# Shaping a minibinder against gamma-glutamylcyclotransferase

The target is gamma-glutamylcyclotransferase from an Anaerolineales bacterium.

Target sequence: MAKETTLGMYPFFVYGTLLPGQPNAVLWQRCVERVEEAVLENGRLYSLGHFPMLIEAEGGAVKGVLLTVRAAAYKQVLVRFDWLEAGAYRRVLRRVLTENGRLAEAWTYVGWPEYVVGRPLIANGDWRNYT

Starting binder: SEELKRLQKEYKEVLEKKLEIVKKEFEKAVKNVPEGDEEKIEELKELYSEPKDILKEAIKKVEESEDLRELEKLESKYLSI

Folding the sequences together gives this model.
């Protein structure tokens, strides 16, 4: 997809209940050709109780996975993720760094700062170790 | 209990808002389909039926929940990323 990236088919960076082994992994786990550990720079992760919210912030980092969805399943996965995040998150393109050092643009669901006022910061940026 | 009923109401309201957003997105997508393209309209119906069904079932599960632990599992699955 290098030549046709303007068609909007990007991988997804996930960091919360969509992570492998988390409650919503079923929404994508049979739809992907690749799953990679990745980090999003300049973000902070807050706990809202049973799920997190990523807020963009200079100097932070958020750990998650990069999901490369097969072309045939892309629209279905996009609709699934959009309904899951509806109401509180916005979908943006952000750069993430994979474990093997590759920089990739990915759909990321980011929250709004007002939703995390008074909520605990997840200091290491990793939802998997917080609960 | 009072806490159970309060959380049931809060979770139901969030899920109903999500369902309305899904319905609105479906309507918007259908409006962009060229007149007479019934195949595309059926494709969109199939695509959006899954999230609609999931959200309707989630609302029912919240209404039928009997304790706070059950609600916590529903919150993790349906109200988060």
């Amino acid at each position: 997809m290098a030549k046709e990236t303007t068609l909007g088919m990007y991988p997804f960076f996930v960091y919360g209940t969509l992570l492998p082994g988390q409650p919503n992994a079923v929404l994508w786990q049979r739809c992907v050709e690749r799953v990679e550990e990745a980090v999003l720079e300049n973000g902070r992760l807050y706990s809202l109780g049973h799920f997190p919210m990523l807020i963009e912030a200079e100097g932070g980092a958020v750990k998650g996975v990069l999901l490369t969805v097969r072309a045939a399943a892309y629209k279905q996965v996009l609709v699934r993720f959009d309904w899951l995040e509806a109401g509180a998150y916005r979908r943006v393109l952000r750069r993430v760094l994979t474990e093997n050092g590759r920089l990739a643009e990915a759909w990321t669901y980011v929250g709004w700062p007002e939703y995390v006022v008074g909520r605990p910061l997840i200091a290491n940026g990793d939802w998997r170790n917080y609960t | 209990s009072e806490e159970l009923k309060r959380l049931q109401k809060e979770y139901k309201e969030v899920l109903e808002k999500k369902l309305e957003i899904v319905k609105k997105e479906f309507e918007k997508a259908v409006k962009n389909v060229p007149e007479g393209d019934e195949e595309k309209i059926e494709e969109l119906k199939e695509l959006y039926s899954e999230p609609k069904d999931i959200l309707k079932e989630a609302i029912k599960k919240v209404e039928e929940s009997e304790d706070l632990r059950e609600l916590e599992k529903l919150e993790s699955k349906y109200l988060s990323i």

All structures and binding outcomes here are computational predictions, and none has been measured.

## The target's Val79 helix and His50 loop

The first candidate, Leu47Met/Glu72His, is expected to be a weaker binder than the reference, meaning the best design so far (here, the starting binder). Met47 in binder helix 2 keeps leucine's contacts with target Lys75, Gln76 and Val79, and His72 in helix 3 still meets target His50. However, binder Pro51 loses Val79, suggesting a shift in fit that either change could cause.

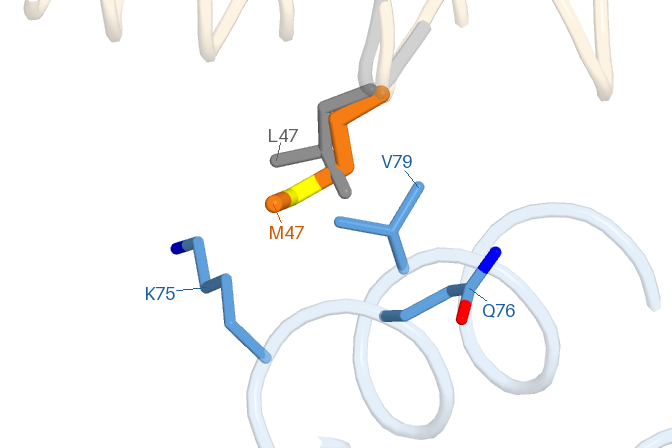
Leu47Met beside target Lys75, Gln76 and Val79, with the old side chain gray, the new one orange and target residues blue. Throughout, dashed lines are the polar contacts of just the one model drawn; the text follows the consensus of the predictions, so the two can differ.

Tyr48Val/Leu55Ala/Glu72Pro is strongly disfavored by the calculation. No reliable binding arrangement emerges, so explanations rest on the old contacts. Shrinking Tyr48 and Leu55 in helix 2 may strip hydrophobic cover from target Val79 and Trp83, while proline could distort helix 3 near His50.

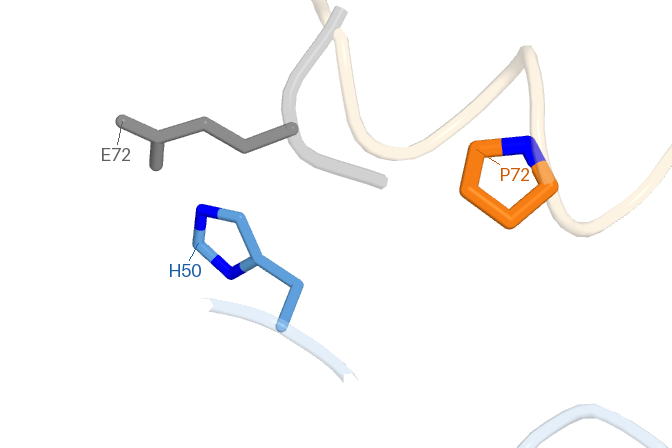
Glu72Pro near target His50, with the variant overlaid on the reference pose.

With Pro51Glu/Glu75Met/Lys77Glu, predicted affinity decreases sharply, and the binder's placement is again uncertain. In the reference, Pro51 rests against target Val79 and Trp83, a greasy setting ill suited to a charge. In helix 3, Glu75 lies against target His50 and Phe51, and the Lys77 backbone hydrogen-bonds to Asn24. The three effects cannot be separated.

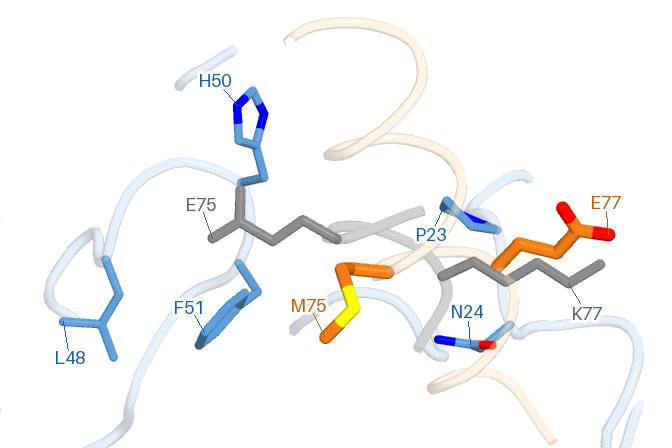
Glu75Met and Lys77Glu near target Pro23, Asn24, His50 and Phe51, with the variant overlaid on the reference pose.

Ile54Leu/Ile81Leu is predicted to diminish binding. Leu54 in helix 2 still touches target Trp83, and Leu81 at the binder's C-terminus still touches Glu85 and Tyr89. The side chains differ only in branching, and the contacts do not explain the loss.

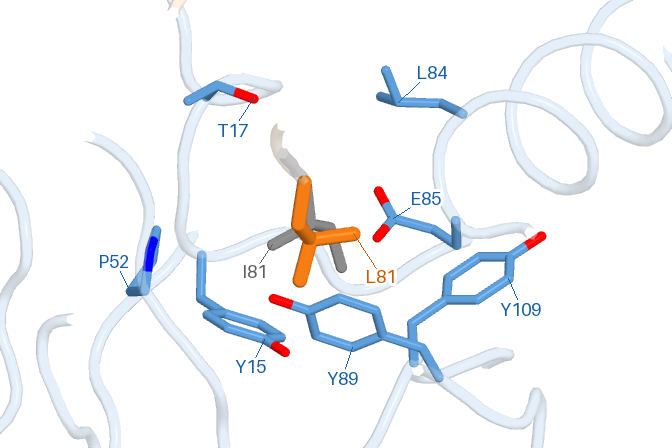
Ile81Leu among target residues including Thr17, Glu85 and Tyr89.

The calculation heavily disfavors Tyr48Val/Ser76Leu, which yields no dependable model of the complex. Ser76 in helix 3 only grazes target Thr17, Pro23, Asn24 and His50, and leucine may fit poorly among these mostly polar neighbors. Both candidates carrying Tyr48Val have now fared badly, hinting that the aromatic ring matters against Val79, though neither isolates it.

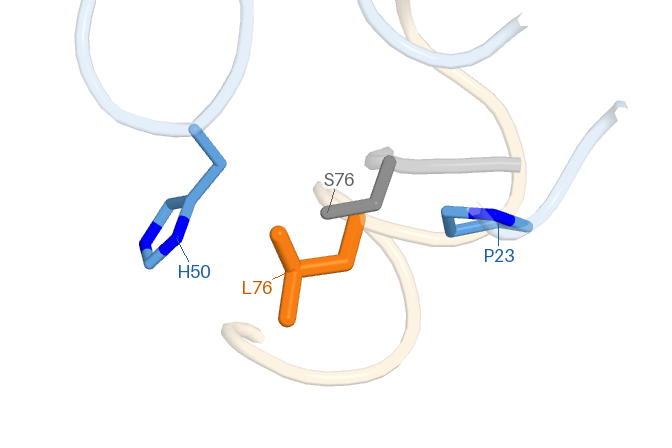
Ser76Leu beside target Pro23 and His50.

Glu72Leu alone is predicted to be damaging. Leucine maintains contact with target His50, but binder Ile81 loses Tyr89. Glutamate may be the better electrostatic partner for histidine, although the neighbor it touches stays the same.

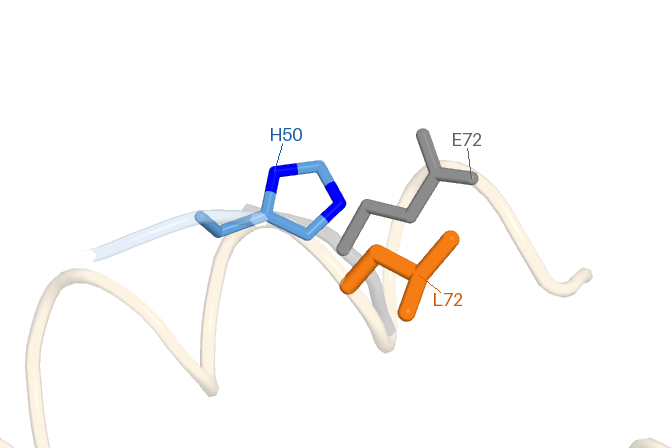
Glu72Leu next to target His50.

## The binder's tail and the loops around Thr17

Ile81Gly is predicted to boost binding greatly, and this candidate becomes the reference. Isoleucine pressed against target Glu85 and Tyr89, whereas glycine only brushes them, along with Gly16, Thr17, Pro52 and Leu84. The likely lesson is that this site has little room: removing a side chain can let the backbone settle more comfortably.

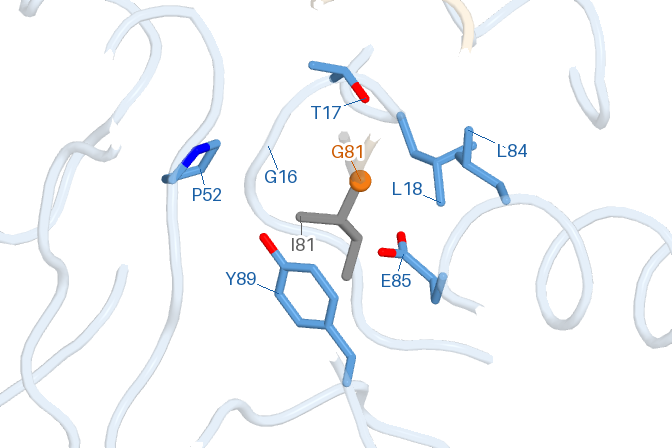
Ile81Gly among target Gly16, Thr17, Leu84, Glu85 and Tyr89.

Val14Ala/Val33Ala/Ser76Gln is predicted to be advantageous, and all three changes carry forward. Binder positions 14, in helix 1, and 33, in a loop, have no lasting target contacts before or after. Gln76 trades serine's backbone hydrogen bond to target Asn24 for contact with Pro23 and His50, including a hydrogen bond to the His50 backbone. Binder Glu43 also gains a salt bridge with target Lys75. Glutamine's longer polar reach is a plausible contributor, but it is not tested alone.

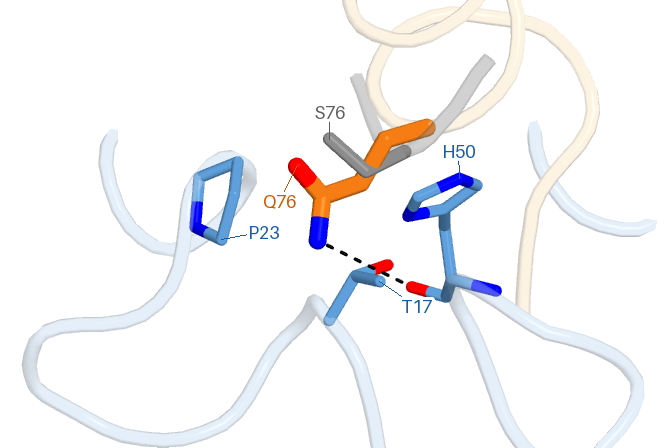
Ser76Gln near target Thr17, Pro23 and His50.

Predicted affinity increases with Glu13Lys/Ser80Gly, which becomes the reference. Position 13 in helix 1 stays clear of the target. In the tail, Gly80 gives up serine's hydrogen bonds to target Thr17 and Asn24 and its close contact with Phe51. In this model, the Gly81 backbone hydrogen-bonds to Thr17, including its backbone. A more flexible tail may allow that pairing, though the charge reversal at 13 could also contribute.

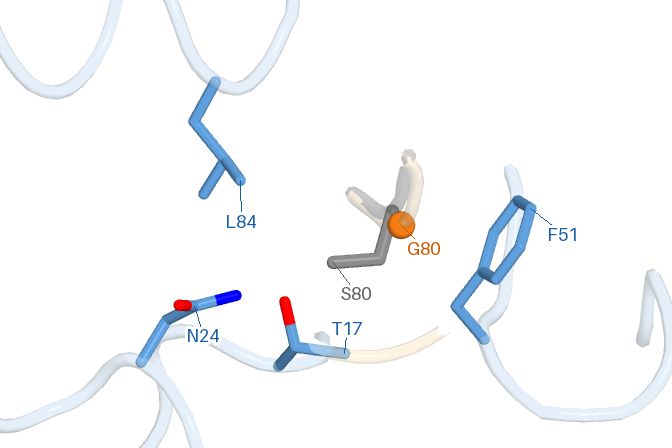
Ser80Gly near target Thr17, Asn24, Phe51 and Leu84.

Gly80Ser/Gly81Ile is expected to be a much weaker binder. Ser80 regains its hydrogen bond to target Thr17 and its contact with Phe51, and Ile81 nestles against Leu18, Leu84, Glu85 and Tyr89. The terminal backbone's bonds to Thr17 disappear, however. Restoring the original tail supports the idea that backbone access matters more here than side-chain contact.

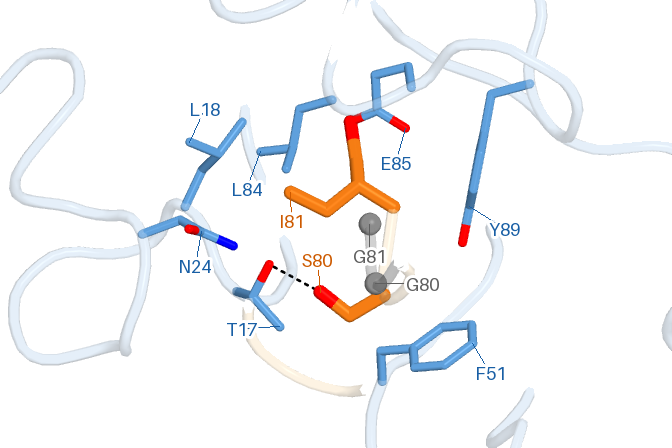
Gly80Ser and Gly81Ile among target residues including Thr17, Phe51, Glu85 and Tyr89.

## Helices 2 and 3 across the target surface

For Leu47Gln/Gln76Arg, predicted affinity decreases steeply. Polar Gln47 only skims target Lys75 and Val79, where leucine sat snugly. Arg76 stays against Pro23 and His50, but exchanges the hydrogen bond to the His50 backbone for one between its own backbone and Asn24. Binder Glu75 gains contact with His50 and Gly80 gains a backbone bond to Thr17, apparently without making up for the losses.

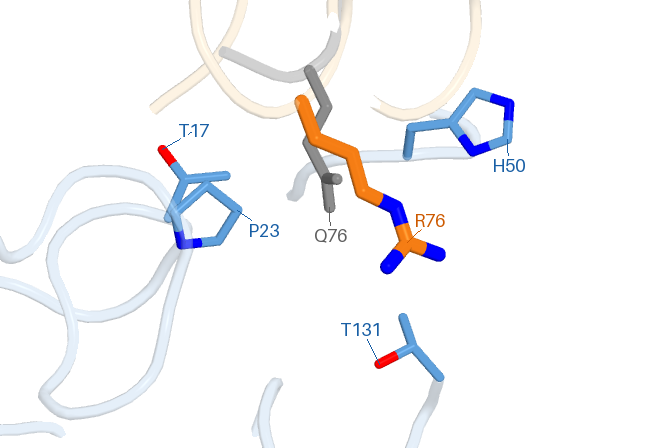
Gln76Arg near target Thr17, Pro23 and His50.

Val22Ile/Glu43Arg/Lys77Ile is predicted to be tolerated, with essentially no change, so the reference stays. Ile22 in helix 1 keeps valine's contact with target Trp83. Ile77 retains the hydrogen bond to Asn24, which uses the binder's backbone and needs no particular side chain. Arg43 in helix 2 loses the salt bridge to Lys75, suggesting that this pairing is dispensable unless the other changes offset its loss.

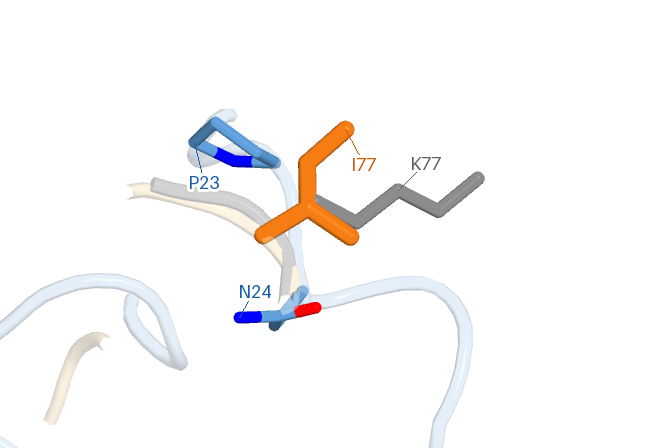
Lys77Ile beside target Pro23 and Asn24.

Leu55Gln is disfavored by the calculation. Glutamine replaces leucine's nonpolar contact with target Trp83 with a hydrogen bond, while binder Leu47 and Pro51 both lose Val79. A new hydrogen bond seems a poor trade when it loosens the surrounding hydrophobic patch.

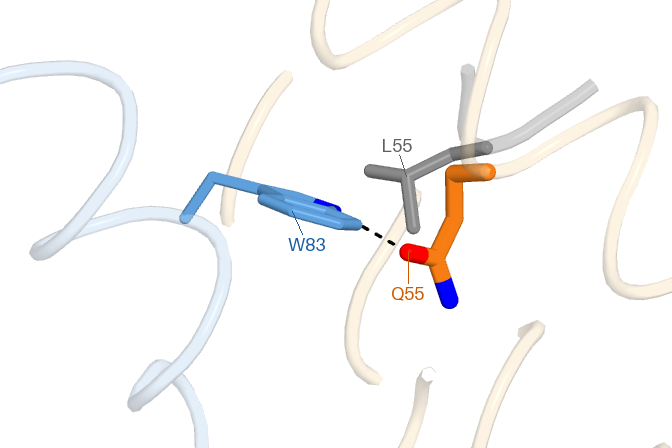
Leu55Gln beside target Trp83.

Leu47Phe is predicted to be very damaging. The ring still touches target Lys75 and Gln76 but misses Val79, as does binder Pro51. Phenylalanine may be bulky enough to hold helix 2 away from the surface. Together with the methionine and glutamine candidates, this suggests that position 47 needs leucine's shape as well as its hydrophobicity.

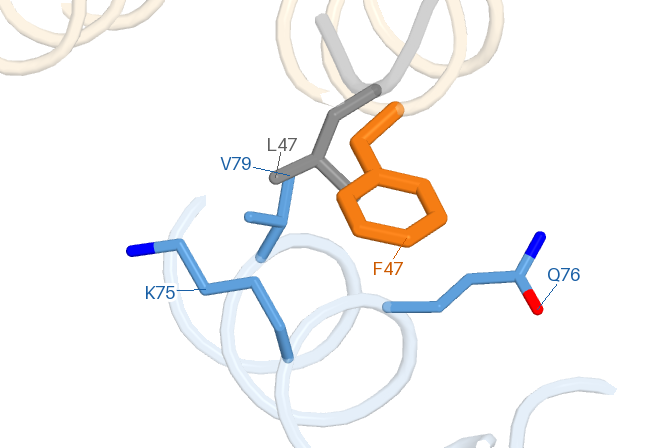
Leu47Phe beside target Lys75, Gln76 and Val79.

Glu75Gly/Lys77Asp/Gly80Ser is predicted to diminish binding substantially. Gly75 retains only faint contact with target Phe51 and may destabilize helix 3. Asp77 preserves the backbone bond to Asn24. Ser80 again hydrogen-bonds to Thr17 and touches Phe51, and the Gly81 backbone gains a bond to Glu85. Added hydrogen bonds evidently do not ensure a better prediction, though no single change can be blamed.

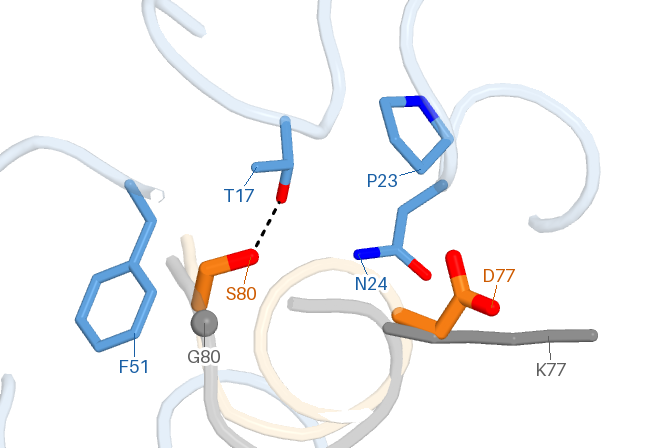
Gly80Ser and Lys77Asp near target Thr17, Pro23, Asn24 and Phe51.

Pro51Met/Ile54Thr is expected to be a far weaker binder. Met51 keeps target Trp83 but loses Val79, and the smaller, more polar Thr54 no longer holds Trp83. Binder Tyr48 also loses Val79, and Tyr78 in helix 3 loses Trp83. These losses suggest that the hydrophobic residues work as one closely fitted unit.

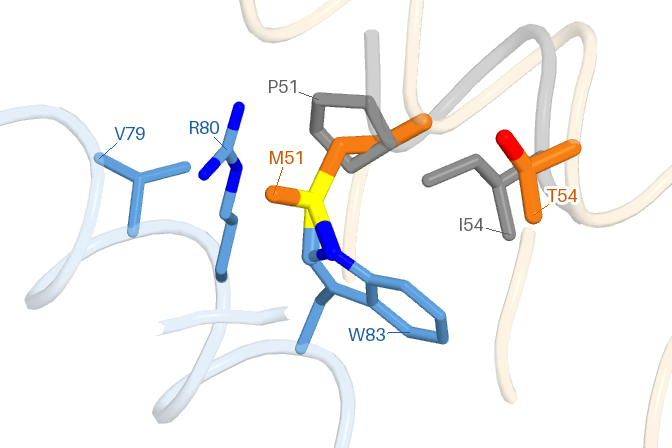
Pro51Met and Ile54Thr near target Val79, Arg80 and Trp83.

The calculation strongly disfavors Glu72Pro/Leu79Glu. Pro72 still touches target His50. Glu79 in helix 3 lies closer against Phe51 than leucine did, and its backbone hydrogen-bonds to Thr17 and Asn24. Meanwhile, binder Gly81 switches its backbone bonds from Thr17 to Gly16 and Glu85, and Pro51 loses Val79. Either a proline-distorted helix or the new charge could be displacing the tail.

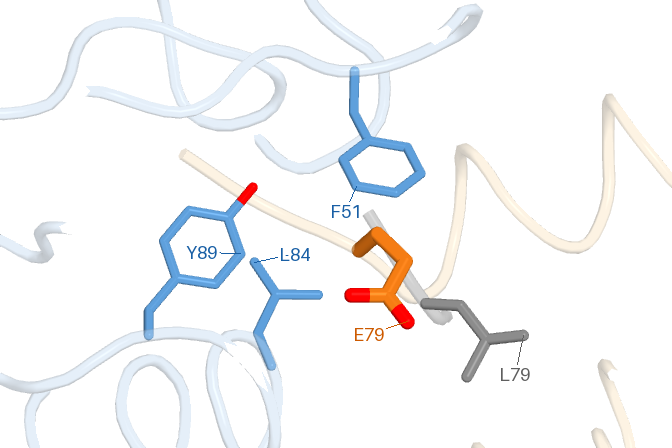
Leu79Glu near target Phe51, Leu84 and Tyr89.

## What the target wants from a binder

The best design carries Glu13Lys/Val14Ala/Val33Ala/Ser76Gln/Ser80Gly/Ile81Gly. It is expected to be a much stronger binder than the starting design, and its interface is modelled with confidence.

Final binder: SEELKRLQKEYKKALEKKLEIVKKEFEKAVKNAPEGDEEKIEELKELYSEPKDILKEAIKKVEESEDLRELEKLEQKYLGG

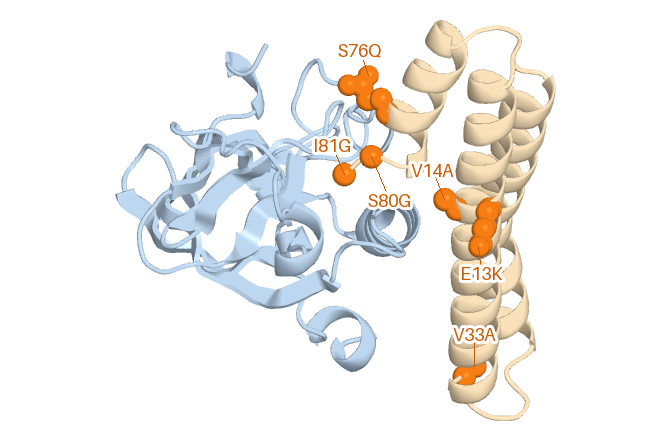
The final complex, with the target pale blue, the binder pale orange and side chains that differ from the start as orange spheres.

The predictions favor a closely fitted hydrophobic surface over target Val79 and Trp83, built from binder Leu47, Tyr48, Pro51, Ile54 and Leu55, with support from Val22 and Tyr78. Leucine at 47 and 55 has the most direct evidence. Around this patch, binder Lys18 hydrogen-bonds to the backbone of target Trp83 and Leu84, Ile21 touches Ala86, and Glu50 pairs with Arg80, although none of these is varied.

Near target His50 and Phe51, the predictions favor keeping Glu72 and, less certainly, Glu75, with a polar Gln76 reaching the His50 backbone. At the tail they favor glycine, most clearly at 81 and probably also at 80, letting the backbone approach Thr17. Positions 22, 43 and 77 appear to allow some variation.

The changes to avoid, by these predictions, are bulk at the C-terminus, an aromatic ring at 47, polar or smaller residues in the hydrophobic patch, and probably proline or glycine within helix 3. An added hydrogen bond appears to be worth little if it disturbs the fit over Val79 and Trp83 or pulls the tail from Thr17.